Designing a minibinder for a Knr4/Smi1-like protein

The target is a Knr4/Smi1-like domain-containing protein from Bacillales.

Target sequence: MNKIIKQVLNEIIDSEMVVSKKEDAYKSIETIERIYGVDLPLDYKEFLLEYGGCFIKDNRMYQPIEVTPVTPKDGFDSIGGFYGITSDAYEIESIIQTYKDILGSSVMPIADADGGDLICIGLKDKYRGKIYYWYHEGETINEDGKEYYYLIVNSFEEFILKFSIHERKKSVNLDDIELFLDEDLLKD

Starting minibinder: MRDKEKLKEFIKLFQVEKGRPFSEREIEAIAKAYDAFKNGREIDEEIKFNVSPSELRRLKKFMKFQ

In silico complex, binder last:
């Protein structure tokens, strides 16, 4: 992996979350490539092999090439972390199994975004190697009758370089947000 | 009552940080996750479509410092 990319990754990774890299990383990658019928983009495969997944610091954000319906007005989107070959909730094969039928084979989930939204990597054709945002509550269908994906950047390494420190004001009026909580959800 | 107020505080602060509101489905998923964590239960598969693993981690950290 590129030395500069590794330096940036090591800076943006949240060190409070230790991700156990599995000994069978090559077997897991082979399984994933068999599921999709293609080789993973090389820069992303090298990340999986070296890092195995990670959380990203809460104050690291990026400006996407294409804004989404949920991109904040300041133009900065967030990330939770990159799925990987781990033994915890960030285990990528489980995420793939959950979303494969929804996303098909053109893109693969690689990171969590907000709520149920995903960050994905393109696997084939015009999507190959590019990074996309999938808005899970969206109903936009592309001309091929599939989900619409919002372009973030043109490669995984470019995505890593796009993170910057960005923090929003805590003094925003919290009283503006009404919450409907079903009392039964908290009684048990 | 304390749990309900803590959950509202978490949601409001997290929305400010993210710069956008949560949808009703996302709020419901967070509330169900809170209840599951409090009672030592597994999170239902259905709510995983509306709450991310990183958000679940953030929720657990918030509950730990109560």
């Amino acid at each position: 992996m590129n030395k500069i990319i590794k330096q940036v990754l090591n800076e943006i990774i949240d060190s409070e979350m230790v991700v156990s890299k599995k000994e069978d990383a090559y077997k897991s990658i082979e399984t994933i490539e068999r599921i999709y019928g293609v080789d993973l983009p090389l820069d992303y495969k090298e990340f999986l092999l070296e890092y195995g997944g990670c959380f990203i610091k809460d104050n690291r954000m990026y400006q996407p090439i294409e804004v989404t319906p949920v991109t904040p007005k300041d133009g900065f989107d967030s990330i939770g972390g990159f799925y990987g070959i781990t033994s915890d909730a960030y285990e990528i094969e489980s995420i793939i199994q959950t979303y494969k039928d929804i996303l098909g084979s053109s893109v693969m989930p690689i990171a969590d975004a907000d709520g149920g939204d995903l960050i994905c990597i393109g696997l084939k054709d015009k999507y190959r190697g590019k990074i996309y945002y999938w808005y899970h509550e969206g109903e936009t269908i592309n001309e091929d009758g599939k989900e619409y994906y919002y372009l973030i950047v043109n490669s995984f390494e470019e995505f890593i370089l796009k993170f910057s420190i960005h923090e929003r004001k805590k003094s925003v009026n919290l009283d503006d947000i009404e919450l409907f909580l079903d009392e039964d959800l908290l009684k048990d | 009552m304390r749990d309900k107020e803590k959950l509202k505080e978490f949601i409001k602060l997290f929305q400010v940080e993210k710069g956008r509101p949560f949808s009703e489905r996302e709020i419901e998923a967070i509330a169900k996750a809170y209840d599951a964590f409090k009672n030592g239960r597994e999170i239902d598969e259905e709510i995983k479509f509306n709450v991310s693993p990183s958000e679940l981690r953030r929720l657990k950290k918030f509950m730990k410092f109560q």

All structures and effects on binding here are computed rather than measured, and reflect how a structure prediction model judges the interface.

Round 1. With p.Arg25Asn/p.Pro53Asn/p.Arg58Val, predicted binding is reduced, and the starting design remains the running best. The binder's Asn25 and Asn53 gain hydrogen bonds to target Glu137 and the Ala89 backbone, respectively. However, Val58 in binder helix 4 cannot replace arginine's salt bridge to target Asp58, and binder Arg20 loses its bridge to target Asp114. The lost charge pairs may outweigh the new bonds.

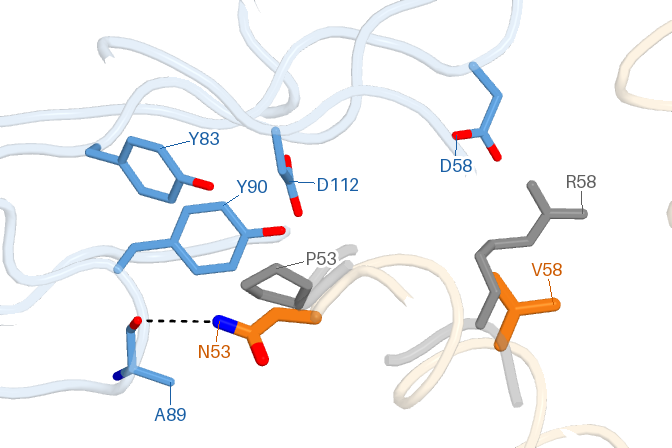
The p.Pro53Asn/p.Arg58Val mutations near target Asp58, Ala89, Tyr90 and Asp112, with old side chains gray, new ones orange and target residues blue. In every panel, a dashed line is a polar contact in that particular model; the text goes by what most predictions agree on, which may be fewer bonds.

Round 2. The calculation disfavors p.Arg41Met/p.Glu45Lys/p.Ser54Leu. Binder positions 41 and 45 have little or no contact with the target, but Ser54 in helix 4 sits against target Phe55 and Gly80 and hydrogen-bonds to Asp112. Leucine keeps only the Gly80 contact, making its bulk and missing hydroxyl the likeliest problems.

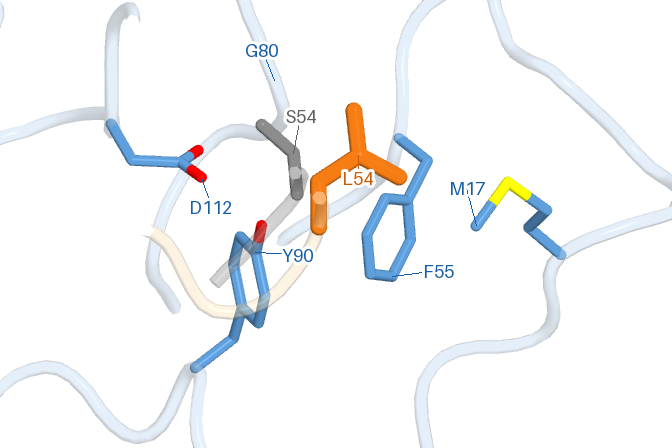
The p.Ser54Leu mutation beside target Phe55, Gly80 and Asp112.

Round 3. On its own, p.Glu17Asn leaves predicted binding essentially unchanged and is not kept. Glu17 in binder helix 1 lies near another negative charge, target Asp58. Asparagine removes that pairing and hydrogen-bonds to the Asp58 backbone, while the backbone bond to target Arg168 persists. The apparent repulsion seems to cost little.

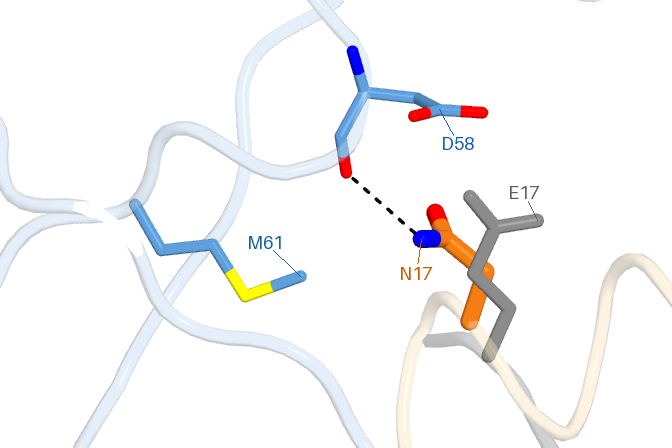
The p.Glu17Asn mutation beside target Asp58 and Met61.

Round 4. The combination p.Glu17Arg/p.Ala31Ser/p.Pro53Asp/p.Ser54Thr comes out behind in the prediction. Binder Arg17 gains a salt bridge to target Asp58, but Ser31 in helix 2 gives up alanine's contact with target Leu185, and binder Asp53 puts a negative charge beside target Asp112. The binder's Thr54 preserves serine's hydrogen bonds while adding bulk. Repulsion, crowding or lost hydrophobic contact could each contribute.

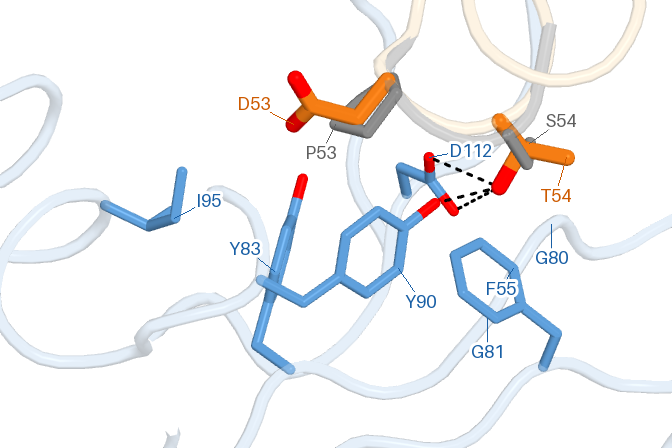
The p.Pro53Asp/p.Ser54Thr mutations near target Phe55, Gly80, Tyr90 and Asp112.

Round 5. The single mutation p.Leu7Ala is predicted to be helpful and gives a new running best. Leu7 in binder helix 1 touches target Leu181 and Leu186, whereas alanine reaches only Leu186. Elsewhere, binder Lys8 gains a salt bridge to target Glu183, and binder Lys4 and Ala31 meet target Asp188 and Leu186, respectively. A smaller side chain may let the target's C-terminal stretch settle more comfortably against the binder.

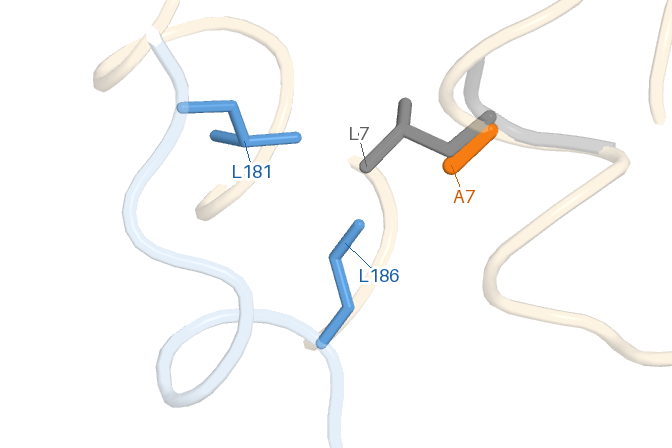
The p.Leu7Ala mutation beside target Leu181 and Leu186.

Round 6. Next, p.Glu55Asp is predicted to be harmless but no real help, so the running best stands. In binder helix 4, either acid hydrogen-bonds to the backbone of target Gly115 and lies near the negative Asp114. Keeping that bond may be why the shorter side chain is tolerated.

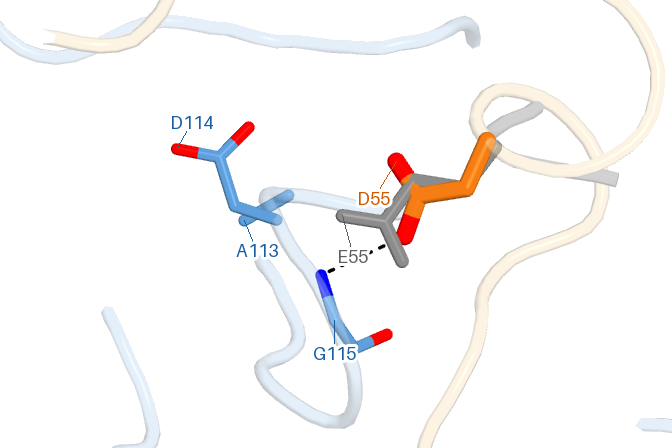
The p.Glu55Asp mutation beside target Ala113, Asp114 and Gly115.

Round 7. A design carrying p.Asp3Arg/p.Lys8Tyr/p.Val51Ser/p.Glu55Arg is far less likely to bind, by the model. It cannot be placed reliably on the target, so its contacts offer no explanation. Chemically, tyrosine cannot reproduce binder Lys8's salt bridge to target Glu183, and arginine reverses the charge at binder positions 3 and 55, but no one mutation can be blamed.

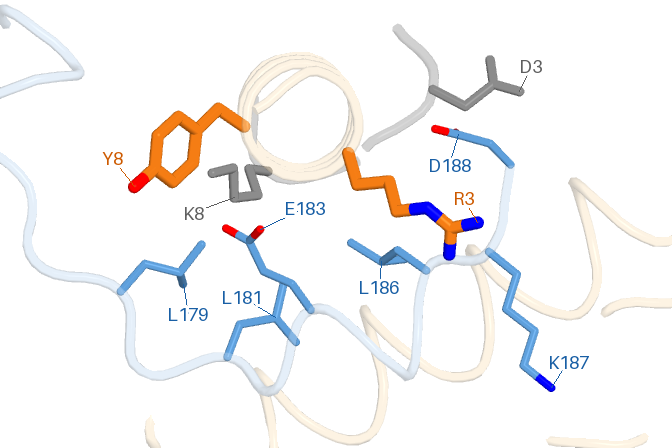
The p.Asp3Arg/p.Lys8Tyr mutations, overlaid on the earlier design's pose, near target Leu179, Glu183 and Asp188.

Round 8. Predicted binding is reduced by p.Lys12Met/p.Ser54His/p.Arg57Asn. Binder Lys12 lies along target Leu174, Ile177 and Leu179 and bonds to the Leu174 backbone, while methionine only grazes Ile177. In binder helix 4, His54 loses serine's side-chain bond to target Asp112, and Asn57 scarcely reaches target Met17 and Phe55, where arginine rested. All three sites give up contact, so they may share the cost.

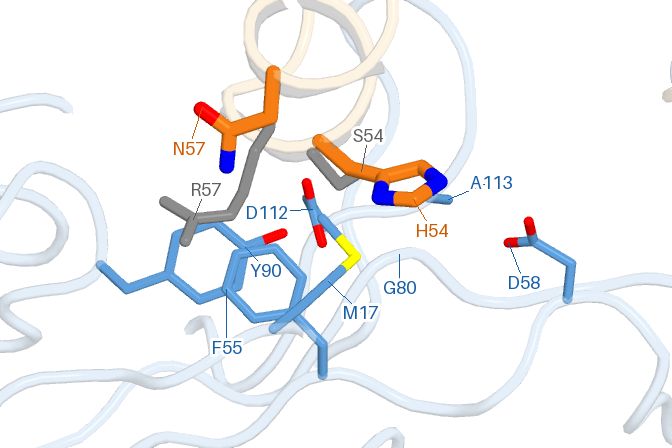
The p.Ser54His/p.Arg57Asn mutations near target Met17, Phe55, Gly80 and Asp112.

Round 9. The set p.Glu9Lys/p.Asp35Asn/p.Asp44Pro is predicted to be harmful. Asn35 in binder helix 2 engages more than aspartate did, touching target Leu186 and bonding to the Lys187 backbone, while binder Lys9 and Pro44 make no lasting target contact. These contacts do not explain the result. Binder Lys8 does lose its bridge to target Glu183, and proline might strain its loop.

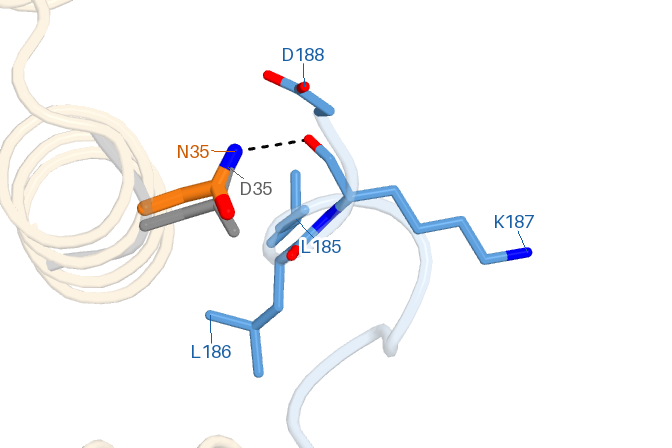
The p.Asp35Asn mutation beside target Leu185, Leu186, Lys187 and Asp188.

Round 10. With p.Lys8Glu/p.Asp35Asn/p.Asn50Asp, the design comes out ahead in the prediction, and all three mutations join the running best. Binder position 8 trades its salt bridge to target Glu183 for contact with Phe180 and Leu181 and a hydrogen bond to the Leu181 backbone, a good partner for a carboxylate. Binder Asn35 again bonds to target Lys187, and binder Asp50 keeps the bond to target His136 despite nearby Glu137. A closer fit along the target's tail may explain the gain, though no mutation is tested alone.

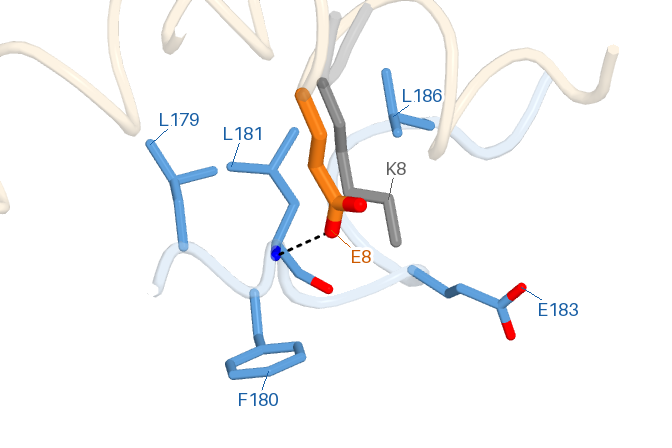
The p.Lys8Glu mutation beside target Leu179, Phe180, Leu181 and Glu183.

Round 11. The calculation favors p.Glu9Leu/p.Glu26Phe/p.Pro53Leu/p.Glu55Asp, and all four are carried forward. Phe26 in binder helix 2 stays against target Gly115 while removing a negative charge near Asp117 and Glu137. Binder Leu53 covers target Ala89 and Tyr90 and makes a backbone hydrogen bond to Asp112, plausibly through the amide hydrogen that proline lacks. Binder Phe22 also settles onto target Asp114 and Gly115. Positions 26 and 53 are the likeliest contributors, since binder Leu9 remains peripheral and Asp55 alone made little difference.

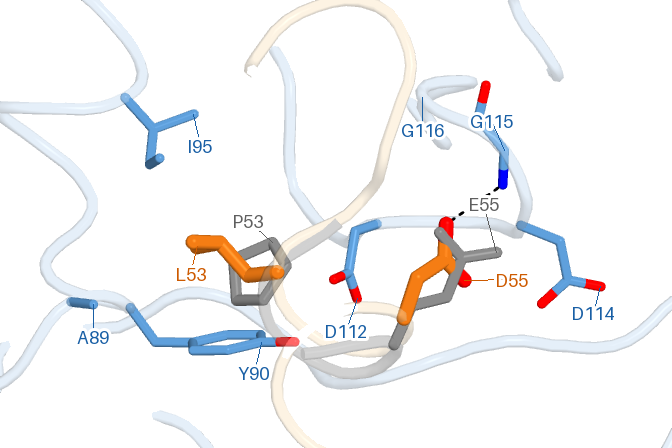
The p.Pro53Leu/p.Glu55Asp mutations near target Ala89, Tyr90, Asp112 and Gly115.

Round 12. Adding p.Val16Leu/p.Phe22Tyr/p.Arg41Leu sharply reduces predicted binding. Binder Leu16 extends valine's contact with target Val172 to Leu174 and Ile177. In the binder's loops, however, Tyr22 leaves target Asp114 and Gly115, and Leu41 forfeits arginine's salt bridge to target Asp188. Those losses may matter more than the added hydrophobic contact.

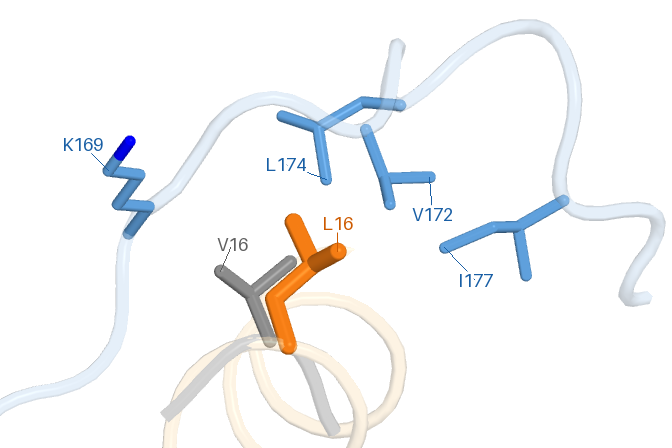
The p.Val16Leu mutation beside target Val172, Leu174 and Ile177.

Round 13. By itself, p.Ser52Ile is predicted to be very harmful. Binder Ser52, in the loop before helix 4, hydrogen-bonds to the backbones of target Ala113, Gly115 and Gly116. Isoleucine still touches this target loop but has no hydroxyl to make those bonds, and binder Leu53 loses its backbone bond to target Asp112. The site appears to need a small polar side chain.

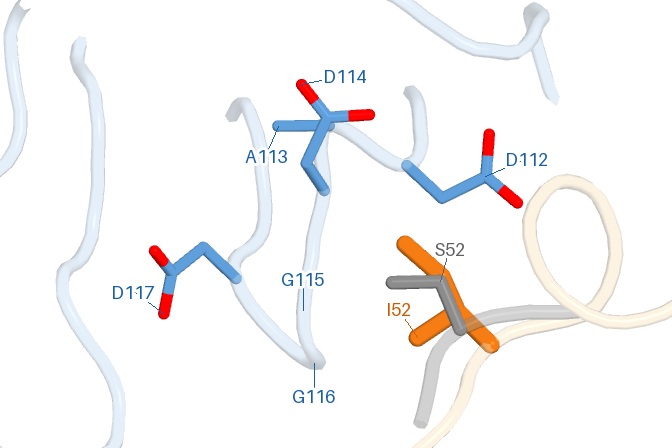
The p.Ser52Ile mutation beside target residues Asp112 through Asp117.

Round 14. The variant p.Glu28Gln/p.Leu53Pro/p.Asp55Gln is less likely to bind, by the model. Binder Gln28 retains the contact with target Leu185, and binder Gln55 retains the bond to target Gly115. Restoring proline removes the contact with target Ala89 and the backbone bond to Asp112. That supports a role for binder Leu53, although the glutamines could also contribute.

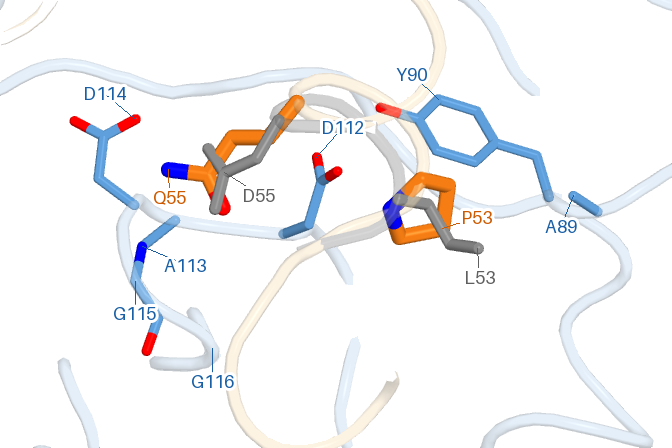
The p.Leu53Pro/p.Asp55Gln mutations near target Ala89, Tyr90, Asp112 and Gly115.

Round 15. Together, p.Lys12Arg/p.Leu13Arg/p.Phe26Pro/p.Ile27Leu come out far behind in the prediction. The arginines in binder helix 1 largely release target Leu174, losing both hydrophobic contact and lysine's bond to its backbone. Binder Leu27 keeps isoleucine's contacts. Binder Pro26 still touches target Gly115, but proline may distort helix 2.

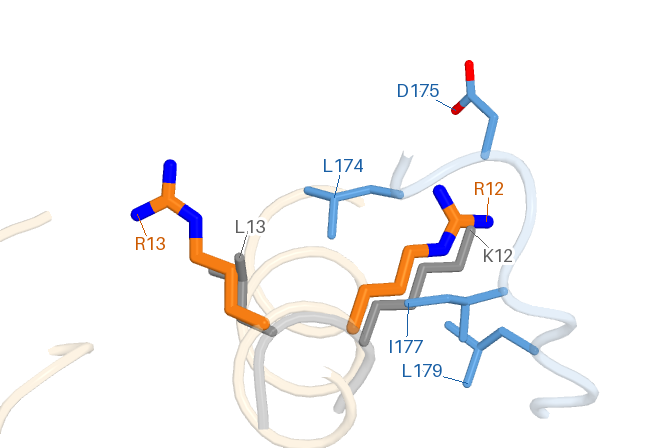
The p.Lys12Arg/p.Leu13Arg mutations near target Leu174, Ile177 and Leu179.

Round 16. The combination p.Gln15Leu/p.Phe22Ser/p.Lys48Gln/p.Asp55Tyr is strongly disfavored by the calculation. Binder positions 15 and 48 stay at the margins. Binder Ser22 loses phenylalanine's contact with target Asp114 and Gly115, and binder Tyr55 loses aspartate's bond to the Gly115 backbone. A loosened hold on this target loop is the probable cause.

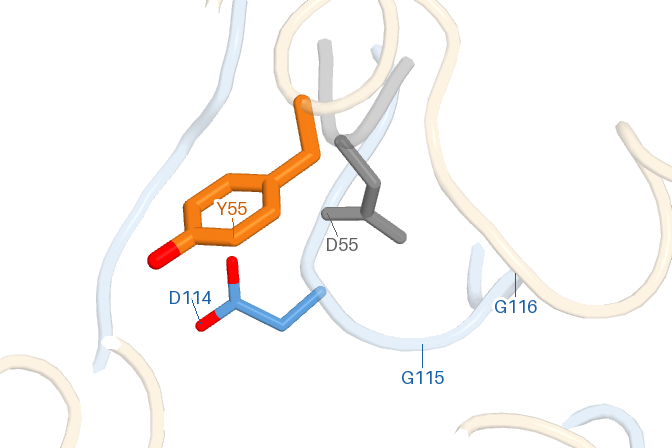
The p.Asp55Tyr mutation beside target Asp114, Gly115 and Gly116.

Round 17. With p.Glu8Met/p.Lys12Phe/p.Glu28Trp, predicted binding is about unchanged, and the running best stays. Binder Met8 keeps only target Leu181, and binder Phe12 only target Leu174. Trp28 in binder helix 2 adds target Asp182 to the existing Leu185 contact, so its broad ring may offset the losses in helix 1.

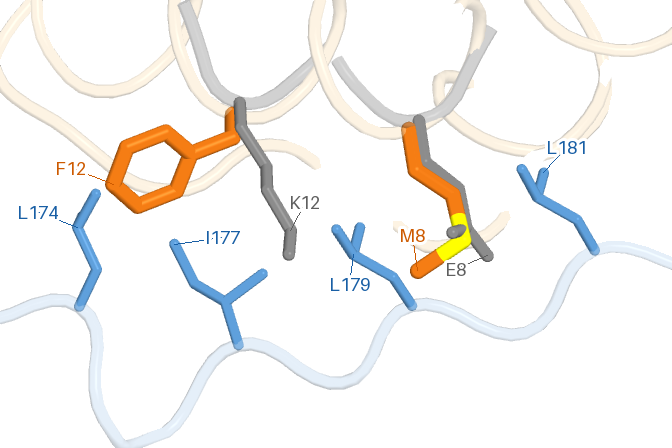
The p.Glu8Met/p.Lys12Phe mutations near target Leu174, Ile177, Leu179 and Leu181.

The overall best is the round 11 design, which carries p.Leu7Ala/p.Lys8Glu/p.Glu9Leu/p.Glu26Phe/p.Asp35Asn/p.Asn50Asp/p.Pro53Leu/p.Glu55Asp. It comes out far ahead of the start in the prediction, with a confidently modelled interface.

Final sequence: MRDKEKAELFIKLFQVEKGRPFSERFIEAIAKAYNAFKNGREIDEEIKFDVSLSDLRRLKKFMKFQ

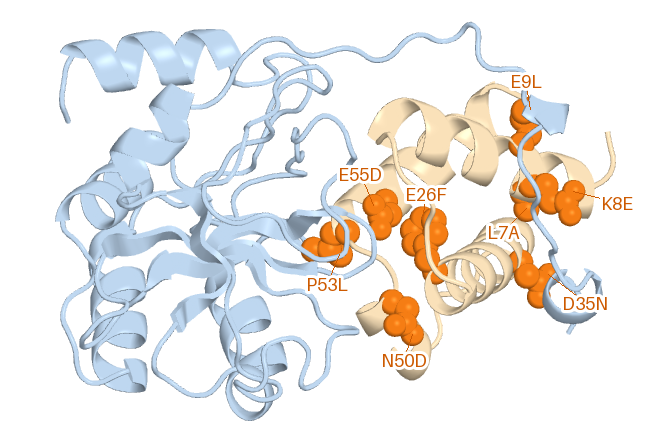
The final complex, with the target pale blue, the binder pale orange and side chains that differ from the start as orange spheres.

The predictions favor a binder that fits closely around the target's Asp112 to Asp117 segment and hydrogen-bonds to its backbone. The clearest case is binder Ser52, whose replacement by isoleucine is very costly on its own. Evidence from combined mutations also favors Leu53 over proline or a polar residue, a small Ser54, and phenylalanine at binder positions 22 and 26 against target Gly115. Binder position 55 accepts either aspartate or glutamate, despite the nearby target Asp114.

Along the target's hydrophobic tail, from Val172 to Leu186, the predictions favor a small Ala7 on the binder, with Ile11, Leu13, Ile27 and Ala31 supplying nonpolar contact and Asn35 and Arg41 holding the target's terminal Asp188. Binder positions 8, 12 and 28 allow some variation. The calculation disfavors designs with larger side chains at binder position 52 or 54, arginine, glutamine or tyrosine at 55, tyrosine or serine at 22, or proline at 26. Removing a like-charge pair or adding a contact does not by itself ensure better predicted binding.